The starting design is a 65-residue minibinder of three helices, modelled with its third helix lying across the strands of bacterial large ribosomal subunit protein uL18. The structures and the direction of every change in binding come from computation, and none has been checked by experiment.

Target sequence: MVEVAKKTKRESWLGRKNRVRKKARGDQEKPRLAVYRSGKHIYAQIIDDIAGTTVTAASSREKEFLSSAGDSKGSDKDGAGKVGTLLGERAKAKGVERVVFDRNGFLYHGRVKALADAVREEGVKF

Starting design: QDPTDSELQGWDDSDPAEAAQVARTIIARRRALLAEEGRSEDDRRHLRMIIEFFEYELADALARQ

Computed backbone of the complex, before any changes:
Amino acid sequence: MVEVAKKTKRESWLGRKNRVRKKARGDQEKPRLAVYRSGKHIYAQIIDDIAGTTVTAASSREKEFLSSAGDSKGSDKDGAGKVGTLLGERAKAKGVERVVFDRNGFLYHGRVKALADAVREEGVKF
Amino acid sequence: QDPTDSELQGWDDSDPAEAAQVARTIIARRRALLAEEGRSEDDRRHLRMIIEFFEYELADALARQ
Repeated sequence: MVEVAKKTKRESWLGRKNRVRKKARGDQEKPRLAVYRSGKHIYAQIIDDIAGTTVTAASSREKEFLSSAGDSKGSDKDGAGKVGTLLGERAKAKGVERVVFDRNGFLYHGRVKALADAVREEGVKF
Repeated sequence: QDPTDSELQGWDDSDPAEAAQVARTIIARRRALLAEEGRSEDDRRHLRMIIEFFEYELADALARQ
């Protein structure tokens, strides 16, 4: 039971991520929303790829998330939604009205979907 | 189209070597951006935020190896 670990599709995922990233470039008018998740945390940022700048970001590790999350964590859908709300509020404060969504190779469900839905609820169009 | 179909077979972070490599790539790219002159302090703050996030993820992945 101990040695069942086997590399399956890590290299394929990297190739797929590169293709998605090329298609999902953002600019000042429609910056790119990029999401990363791990087992315990979720991070999202809104990027102007042409200027090479991050417009804003939010994560489950930052103090503002921790102070408002209650029992929610970056590992669950409720926490991912709260990160999305925080990101959406910051995006609107920066004048962002629409984004190109880049899932960064992750499946569009669970925490990633919860985050994206919360950004939409703040008025950001995809 | 089903969103899961458009995301094909994704990775998961149960492989610490892969998780570490992803974190290293992100950190290195953002550190290079921080080294550039002329960036606003607001942009620098966001660059430091993502670097710090992934430094923790990298440390976690290395500890799991």

Along the binder's third helix, D42 forms a salt bridge with target K94, while D43 and H46 hydrogen-bond to the backbone of target T54. Binder M49, I50, F53 and F54 follow as a hydrophobic patch, with F53 surrounded by target Y36, H41, I42, Y43, S59 and R61. Beyond them, binder Y56 leans on target R61, and binder E57 bonds to target S38 and R61. At a second site, binder W11 and V22 rest against W13 on a target helix. Each mutant is made from the template, the best design so far, which is initially the starting design.

## Mutant 1: position 30

Replacing R with I at position 30, in the second helix, gives a mutant that scores far below the template. The arginine only grazes target Q45, yet the isoleucine mutant cannot be placed on the target with confidence. So faint a contact does not explain so large a loss, and R30 is kept.

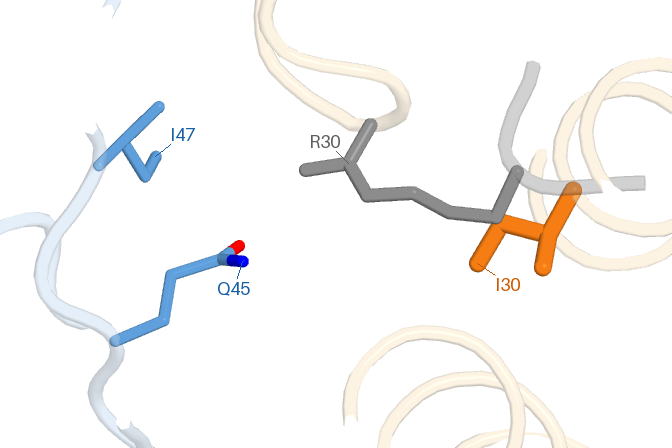
R to I at position 30, with the old side chain in gray, the new one in orange and target Q45 and I47 in blue. Throughout, dashed lines are the polar contacts of just the one model drawn; only those that persist from model to model count as bonds in the text.

## Mutant 2: position 54

F to Y at position 54 is predicted to be strongly deleterious. Binder F54 lies against target Y36, and no reliable binding mode emerges for the mutant. Tyrosine adds only a hydroxyl, which suggests that this site lacks either the room or a hydrogen-bonding partner for it. The phenylalanine stays.

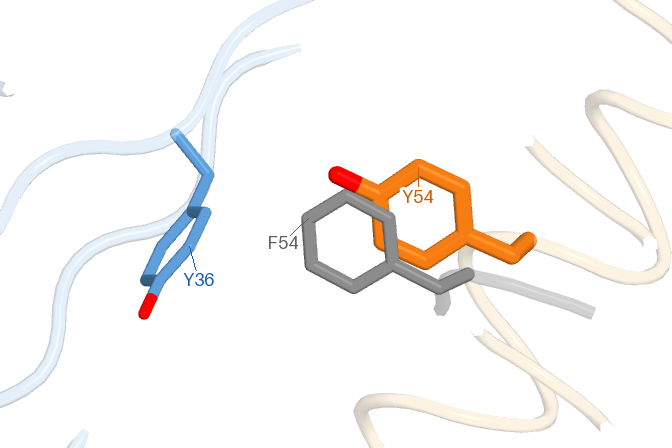
F to Y at position 54, beside target Y36.

## Mutant 3: positions 15 and 46

Combining D to N at position 15 with H to Q at position 46 ranks worse than the template. Binder D15 merely brushes target R10, whereas H46 hydrogen-bonds to the backbone of target T54 and fits against T54 and T56. The mutant's placement is uncertain. Losing the histidine ring seems the likelier cause, but the replacements are not tested separately, and neither is retained.

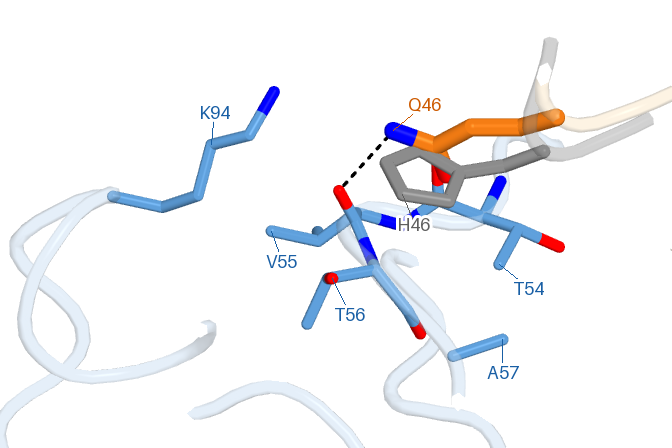
H to Q at position 46, with target T54, V55, T56, A57 and K94.

## Mutant 4: position 49

M to K at position 49 is expected to reduce affinity. The methionine covers target A57, A58 and E62, while the lysine mutant yields no dependable model of the complex. Although lysine could in principle pair with the glutamate, the alanines probably favor an uncharged neighbor. M49 remains.

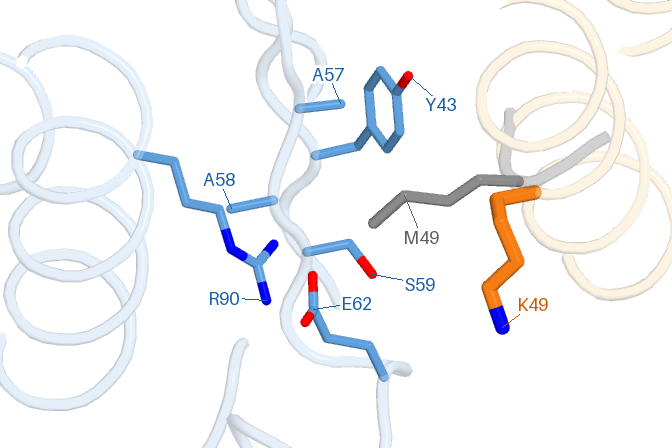
M to K at position 49, laid onto the template's pose near target Y43, A57, A58 and E62.

## Mutant 5: position 53

With F to V at position 53, the design ranks far worse. The phenylalanine ring sits among target Y36, H41, I42, Y43, S59 and R61, and without it the binder has no convincing position. Valine is probably too short to fill this site, and its branching also suits a helix poorly. The template is unchanged.

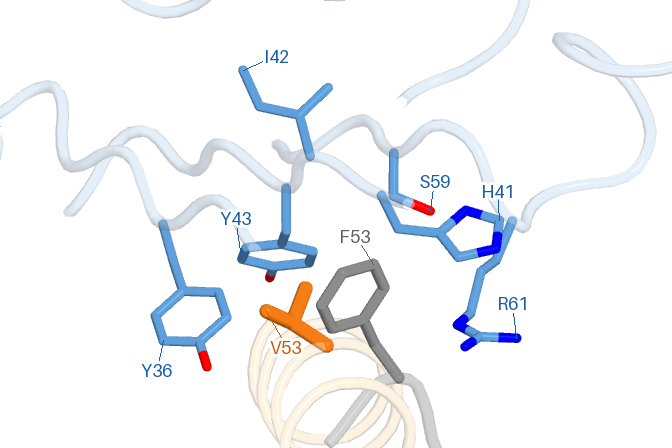
F to V at position 53, laid onto the template's pose among target Y36, H41, I42, Y43, S59 and R61.

## Mutant 6: position 50

I to M at position 50 is predicted to be beneficial. Isoleucine touches target Y43, and methionine keeps that contact while reaching target Q45 as well. The binder shifts, and its W11 leaves target F106. A longer, more flexible side chain plausibly follows the surface of the strands better than a branched one. This mutant becomes the template.

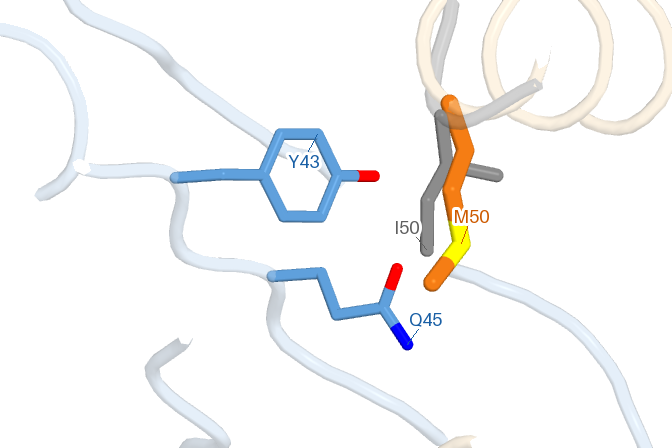
I to M at position 50, with target Y43 and Q45.

## Mutant 7: positions 7 and 43

The pair E to S at position 7 and D to N at position 43 scores below the template. Binder E7 has marginal contact with target K23, and serine finds no lasting partner. Binder N43 still rests on target T53 but lacks the aspartate's hydrogen bond to the T54 backbone. Also lost are the bond from binder R39 to the backbone of target G52 and the contact of binder M49 with target E62. A looser hold on this strand may explain the result, though neither replacement is isolated. Both are discarded.

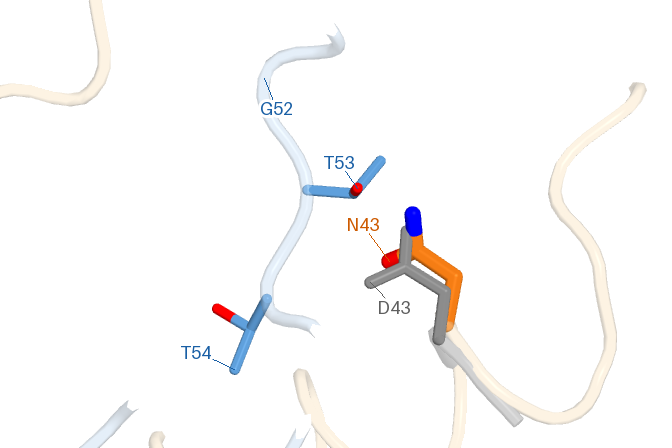
D to N at position 43, beside target G52, T53 and T54.

## Mutant 8: position 53 in the M50 template

Made in the template that carries M50, F to V at position 53 is predicted to be very harmful. The ring that fits between target Y36, Y43 and their neighbors is removed, and the complex again cannot be modelled reliably. The nearby methionine evidently does not compensate, so F53 is kept.

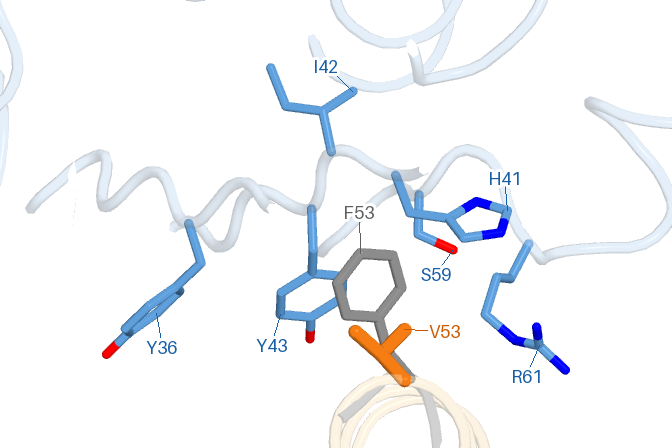
F to V at position 53, surrounded by target Y36, H41, I42, Y43, S59 and R61.

## Mutant 9: position 43

D to F at position 43 ranks far worse than the template. Aspartate lies against target T53 and hydrogen-bonds to the T54 backbone, whereas the mutant has no well-defined placement. Phenylalanine cannot make that side-chain bond and may also crowd the strand. Together with mutant 7, this points to a preference for the small carboxylate, which is retained.

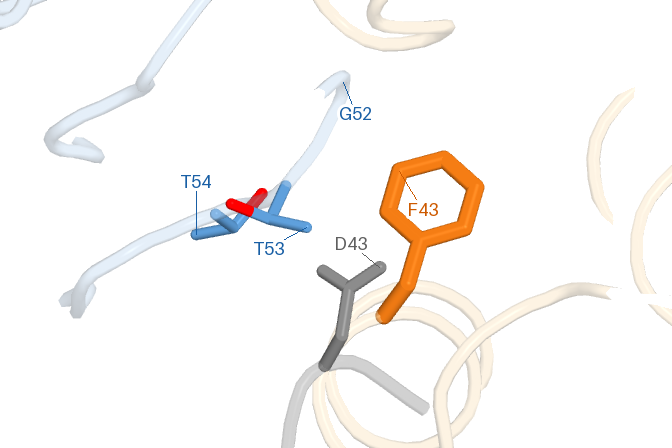
D to F at position 43, with target G52, T53 and T54.

## Mutant 10: positions 2 and 56

Together, D to E at position 2 and Y to G at position 56 are expected to enhance affinity. Binder D2 has no stable partner, but the longer glutamate forms a salt bridge with target R32, despite approaching the like charge of target D49. At position 56, tyrosine's contact with target R61 gives way to a hydrogen bond from the glycine backbone, and the backbone of binder F53 also bonds to R61.

The binder moves, losing the bond from its R39 to target G52 and the contact of its M50 with target Q45. Removing the ring may let R61 approach the helix backbone, but the gain belongs to the pair, and both replacements enter the template.

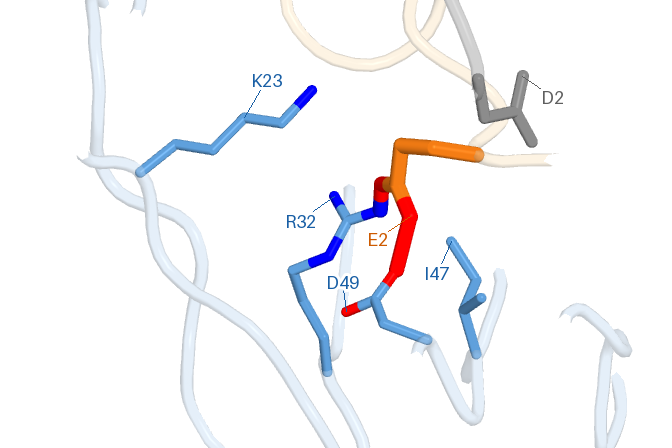
D to E at position 2, with target K23, R32, I47 and D49.

## Mutant 11: positions 18 and 53

A mutant carrying E to L at position 18 and F to V at position 53 scores far below the template. Neither residue at position 18 engages the target consistently here. Valine keeps contact with target Y43 and R61, including the backbone hydrogen bond, but gives up Y36, H41, I42 and S59. Added contacts of binder M50 with target Q45 and binder E57 with target R61 do not make up the difference. Given mutants 5 and 8, valine is the probable cause, and neither replacement is adopted.

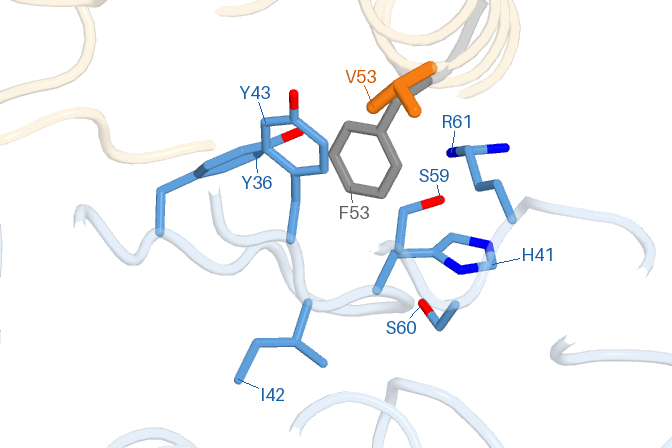
F to V at position 53, with target Y36, H41, I42, Y43, S59, S60 and R61.

## Mutant 12: position 57

Reversing the charge with E to R at position 57 is expected to reduce affinity sharply. Glutamate touches target Y36, hydrogen-bonds to S38 and pairs with R61. Arginine instead lies against target S38 and bonds to the R37 backbone. In the shifted complex, binder P3, Q9 and W11 gain contacts, while binder D13 leaves target S38 and binder F53 leaves target S59. The likely cost is the salt bridge, exchanged for a positive charge in an already basic region. E57 stays.

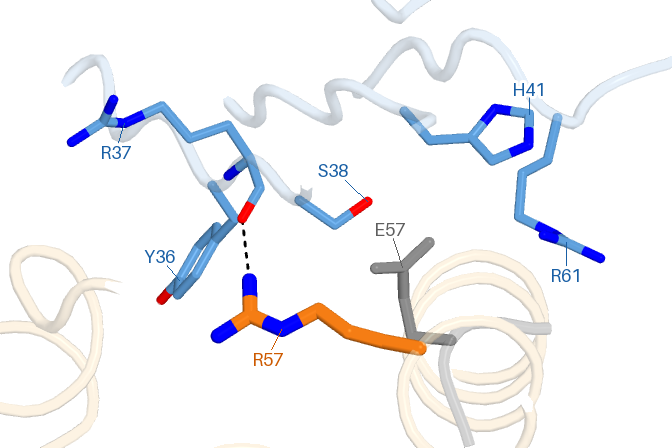
E to R at position 57, near target Y36, R37, S38, H41 and R61.

## Mutant 13: position 6

S to I at position 6, in the first helix, is predicted to be neutral. Serine makes no persistent contact in the template, whereas isoleucine reaches target Y43 and Q45, and the backbone of binder T4 gains a hydrogen bond to Q45. These additions bring no evident advantage, showing that extra contact alone need not improve a design. Serine is retained.

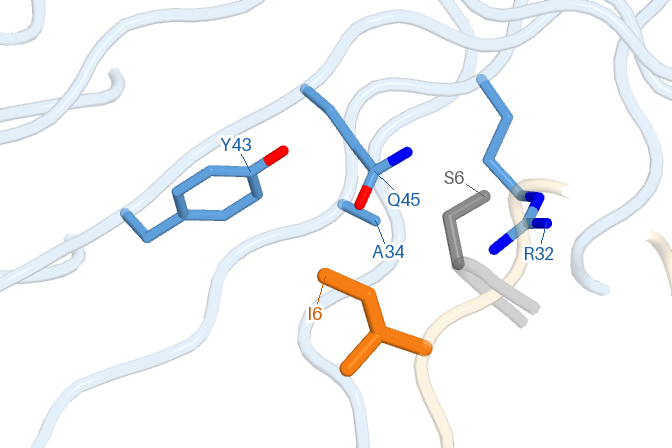
S to I at position 6, with target R32, A34, Y43 and Q45.

## Mutant 14: position 2

E to F at position 2 ranks about level with the template. Phenylalanine finds no regular partner, so both the salt bridge to target R32 and the close approach to target D49 disappear. The binder resettles, with its Q9 bonding to the backbone of target V35. These effects may offset one another, or position 2 may matter little, which would point to G56 as the main contributor in mutant 10. E2 is carried forward.

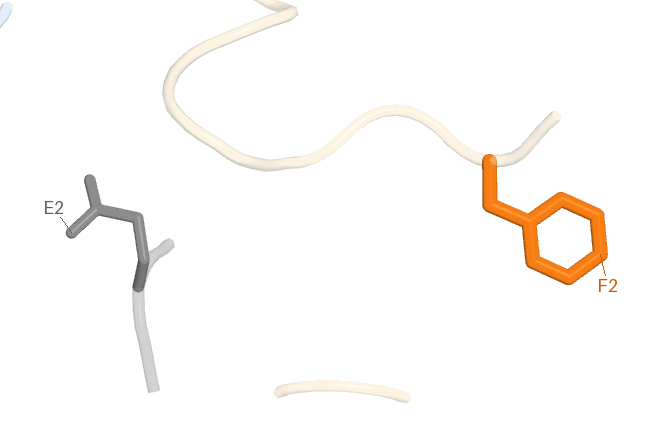
E to F at position 2, with the old binder laid onto the new pose and no target residue near enough to draw.

## Mutant 15: position 15

D to W at position 15 is predicted to be harmless but offers no gain. Neither side chain holds a contact with the target from this loop. As the binder shifts, its P3 meets target L107, its E18 pairs with target R10, and its R45 moves away from target K94. Tolerance of so different a residue suggests a peripheral position. The template keeps D15.

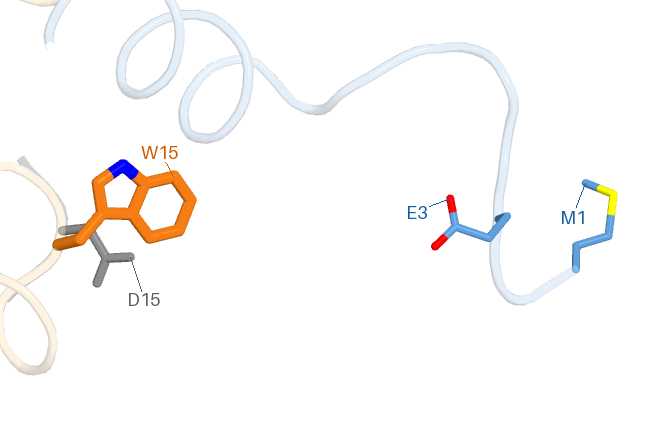
D to W at position 15, with target M1 and E3.

## Mutant 16: position 25

After T to Y at position 25, the design scores about the same as the template. Threonine has no settled contact, while tyrosine reaches from the second helix to target W13 in a shifted complex. The contacts do not reveal why this aromatic pairing brings no benefit, and it is not carried forward.

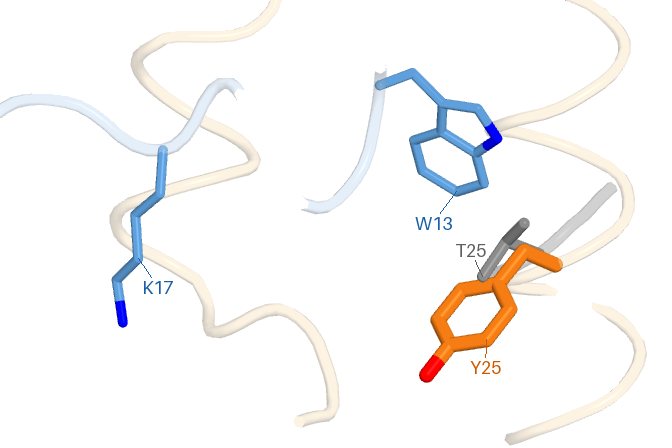
T to Y at position 25, beside target W13 and K17.

## Mutant 17: position 45

R to E at position 45 is expected to leave affinity essentially unchanged. Arginine sits near the like charge of target K94, and glutamate removes that apposition without forming a stable salt bridge. The binder adjusts, and its R39 regains the bond to the backbone of target G52. The repulsion is probably mild, perhaps because water screens it. R45 remains in the template.

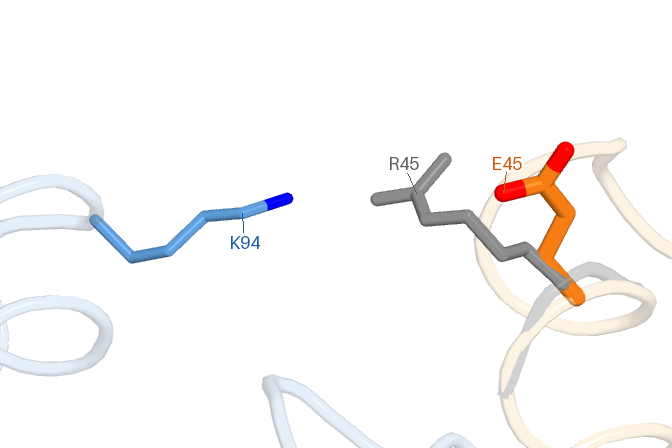
R to E at position 45, near target K94.

## Mutant 18: position 21

Q to Y at position 21 scores far above the template. Glutamine has no sustained contact, whereas tyrosine lies against target W13. The binder repositions, so that its S6 backbone bonds to target N104 and its Q9 bonds to the backbone of target V35 and touches Y36. In exchange, binder F53 and E57 lose contact with target Y36, and the F53 backbone loses its bond to target R61.

Because tyrosine at position 25 also reaches target W13 without benefit, the gain probably depends on the ring's exact placement and the accompanying engagement of the first helix. This mutant becomes the template.

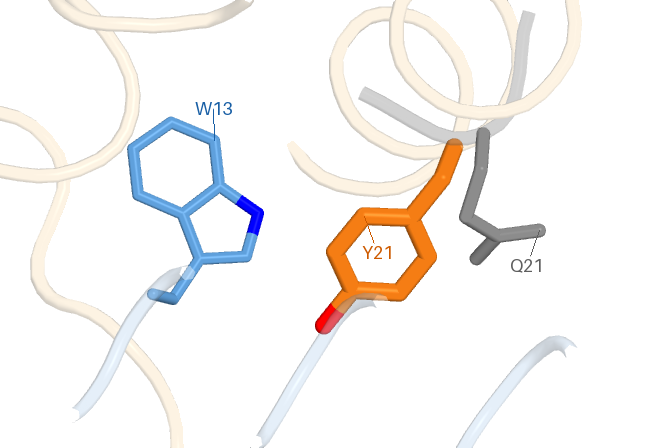
Q to Y at position 21, beside target W13.

## The resulting design and the target's preferences

Mutant 18 is the best design of the series and ranks far better than the start. It carries D to E at position 2, Q to Y at position 21, I to M at position 50 and Y to G at position 56, and its interface is predicted with confidence.

Final design: QEPTDSELQGWDDSDPAEAAYVARTIIARRRALLAEEGRSEDDRRHLRMMIEFFEGELADALARQ

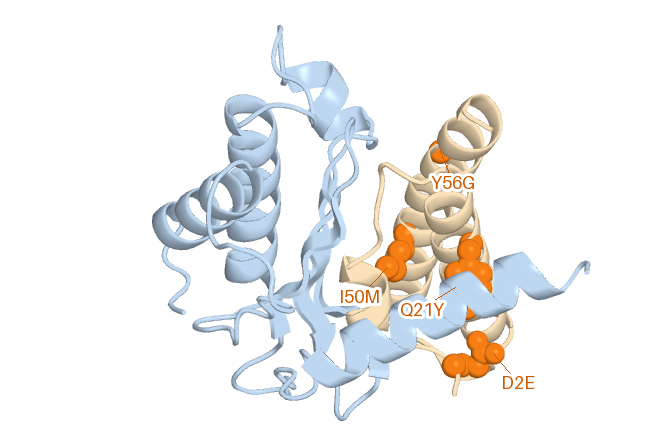
The whole final complex, with the target in pale blue, the binder in pale orange and the side chains that differ from the start as orange spheres.

The predictions favor a binder whose third helix presents a hydrophobic center to the target's strands. This means a large aromatic ring at position 53, phenylalanine rather than tyrosine at 54, and flexible, uncharged methionines at 49 and 50. Polar anchors flank this center. At one end, binder D43 and probably H46 are needed to hold the backbone of target T54. At the other, acidic E57 engages target S38 and R61, and a small residue at 56 appears to suit R61. Away from this helix, the predictions favor tyrosine at binder position 21 against target W13, and arginine over isoleucine at 30 for reasons the contacts leave unclear.

The replacements to avoid, on the same computed evidence, are those that shrink binder F53, add a hydroxyl to F54, put a bulky nonpolar ring at 43, or bring positive charge to 49 or 57. Binder positions 2, 6, 15, 25 and 45 each tolerate a very different side chain, so they appear to offer the most freedom once the hydrophobic center, its polar anchors and the aromatic contact with target W13 are in place.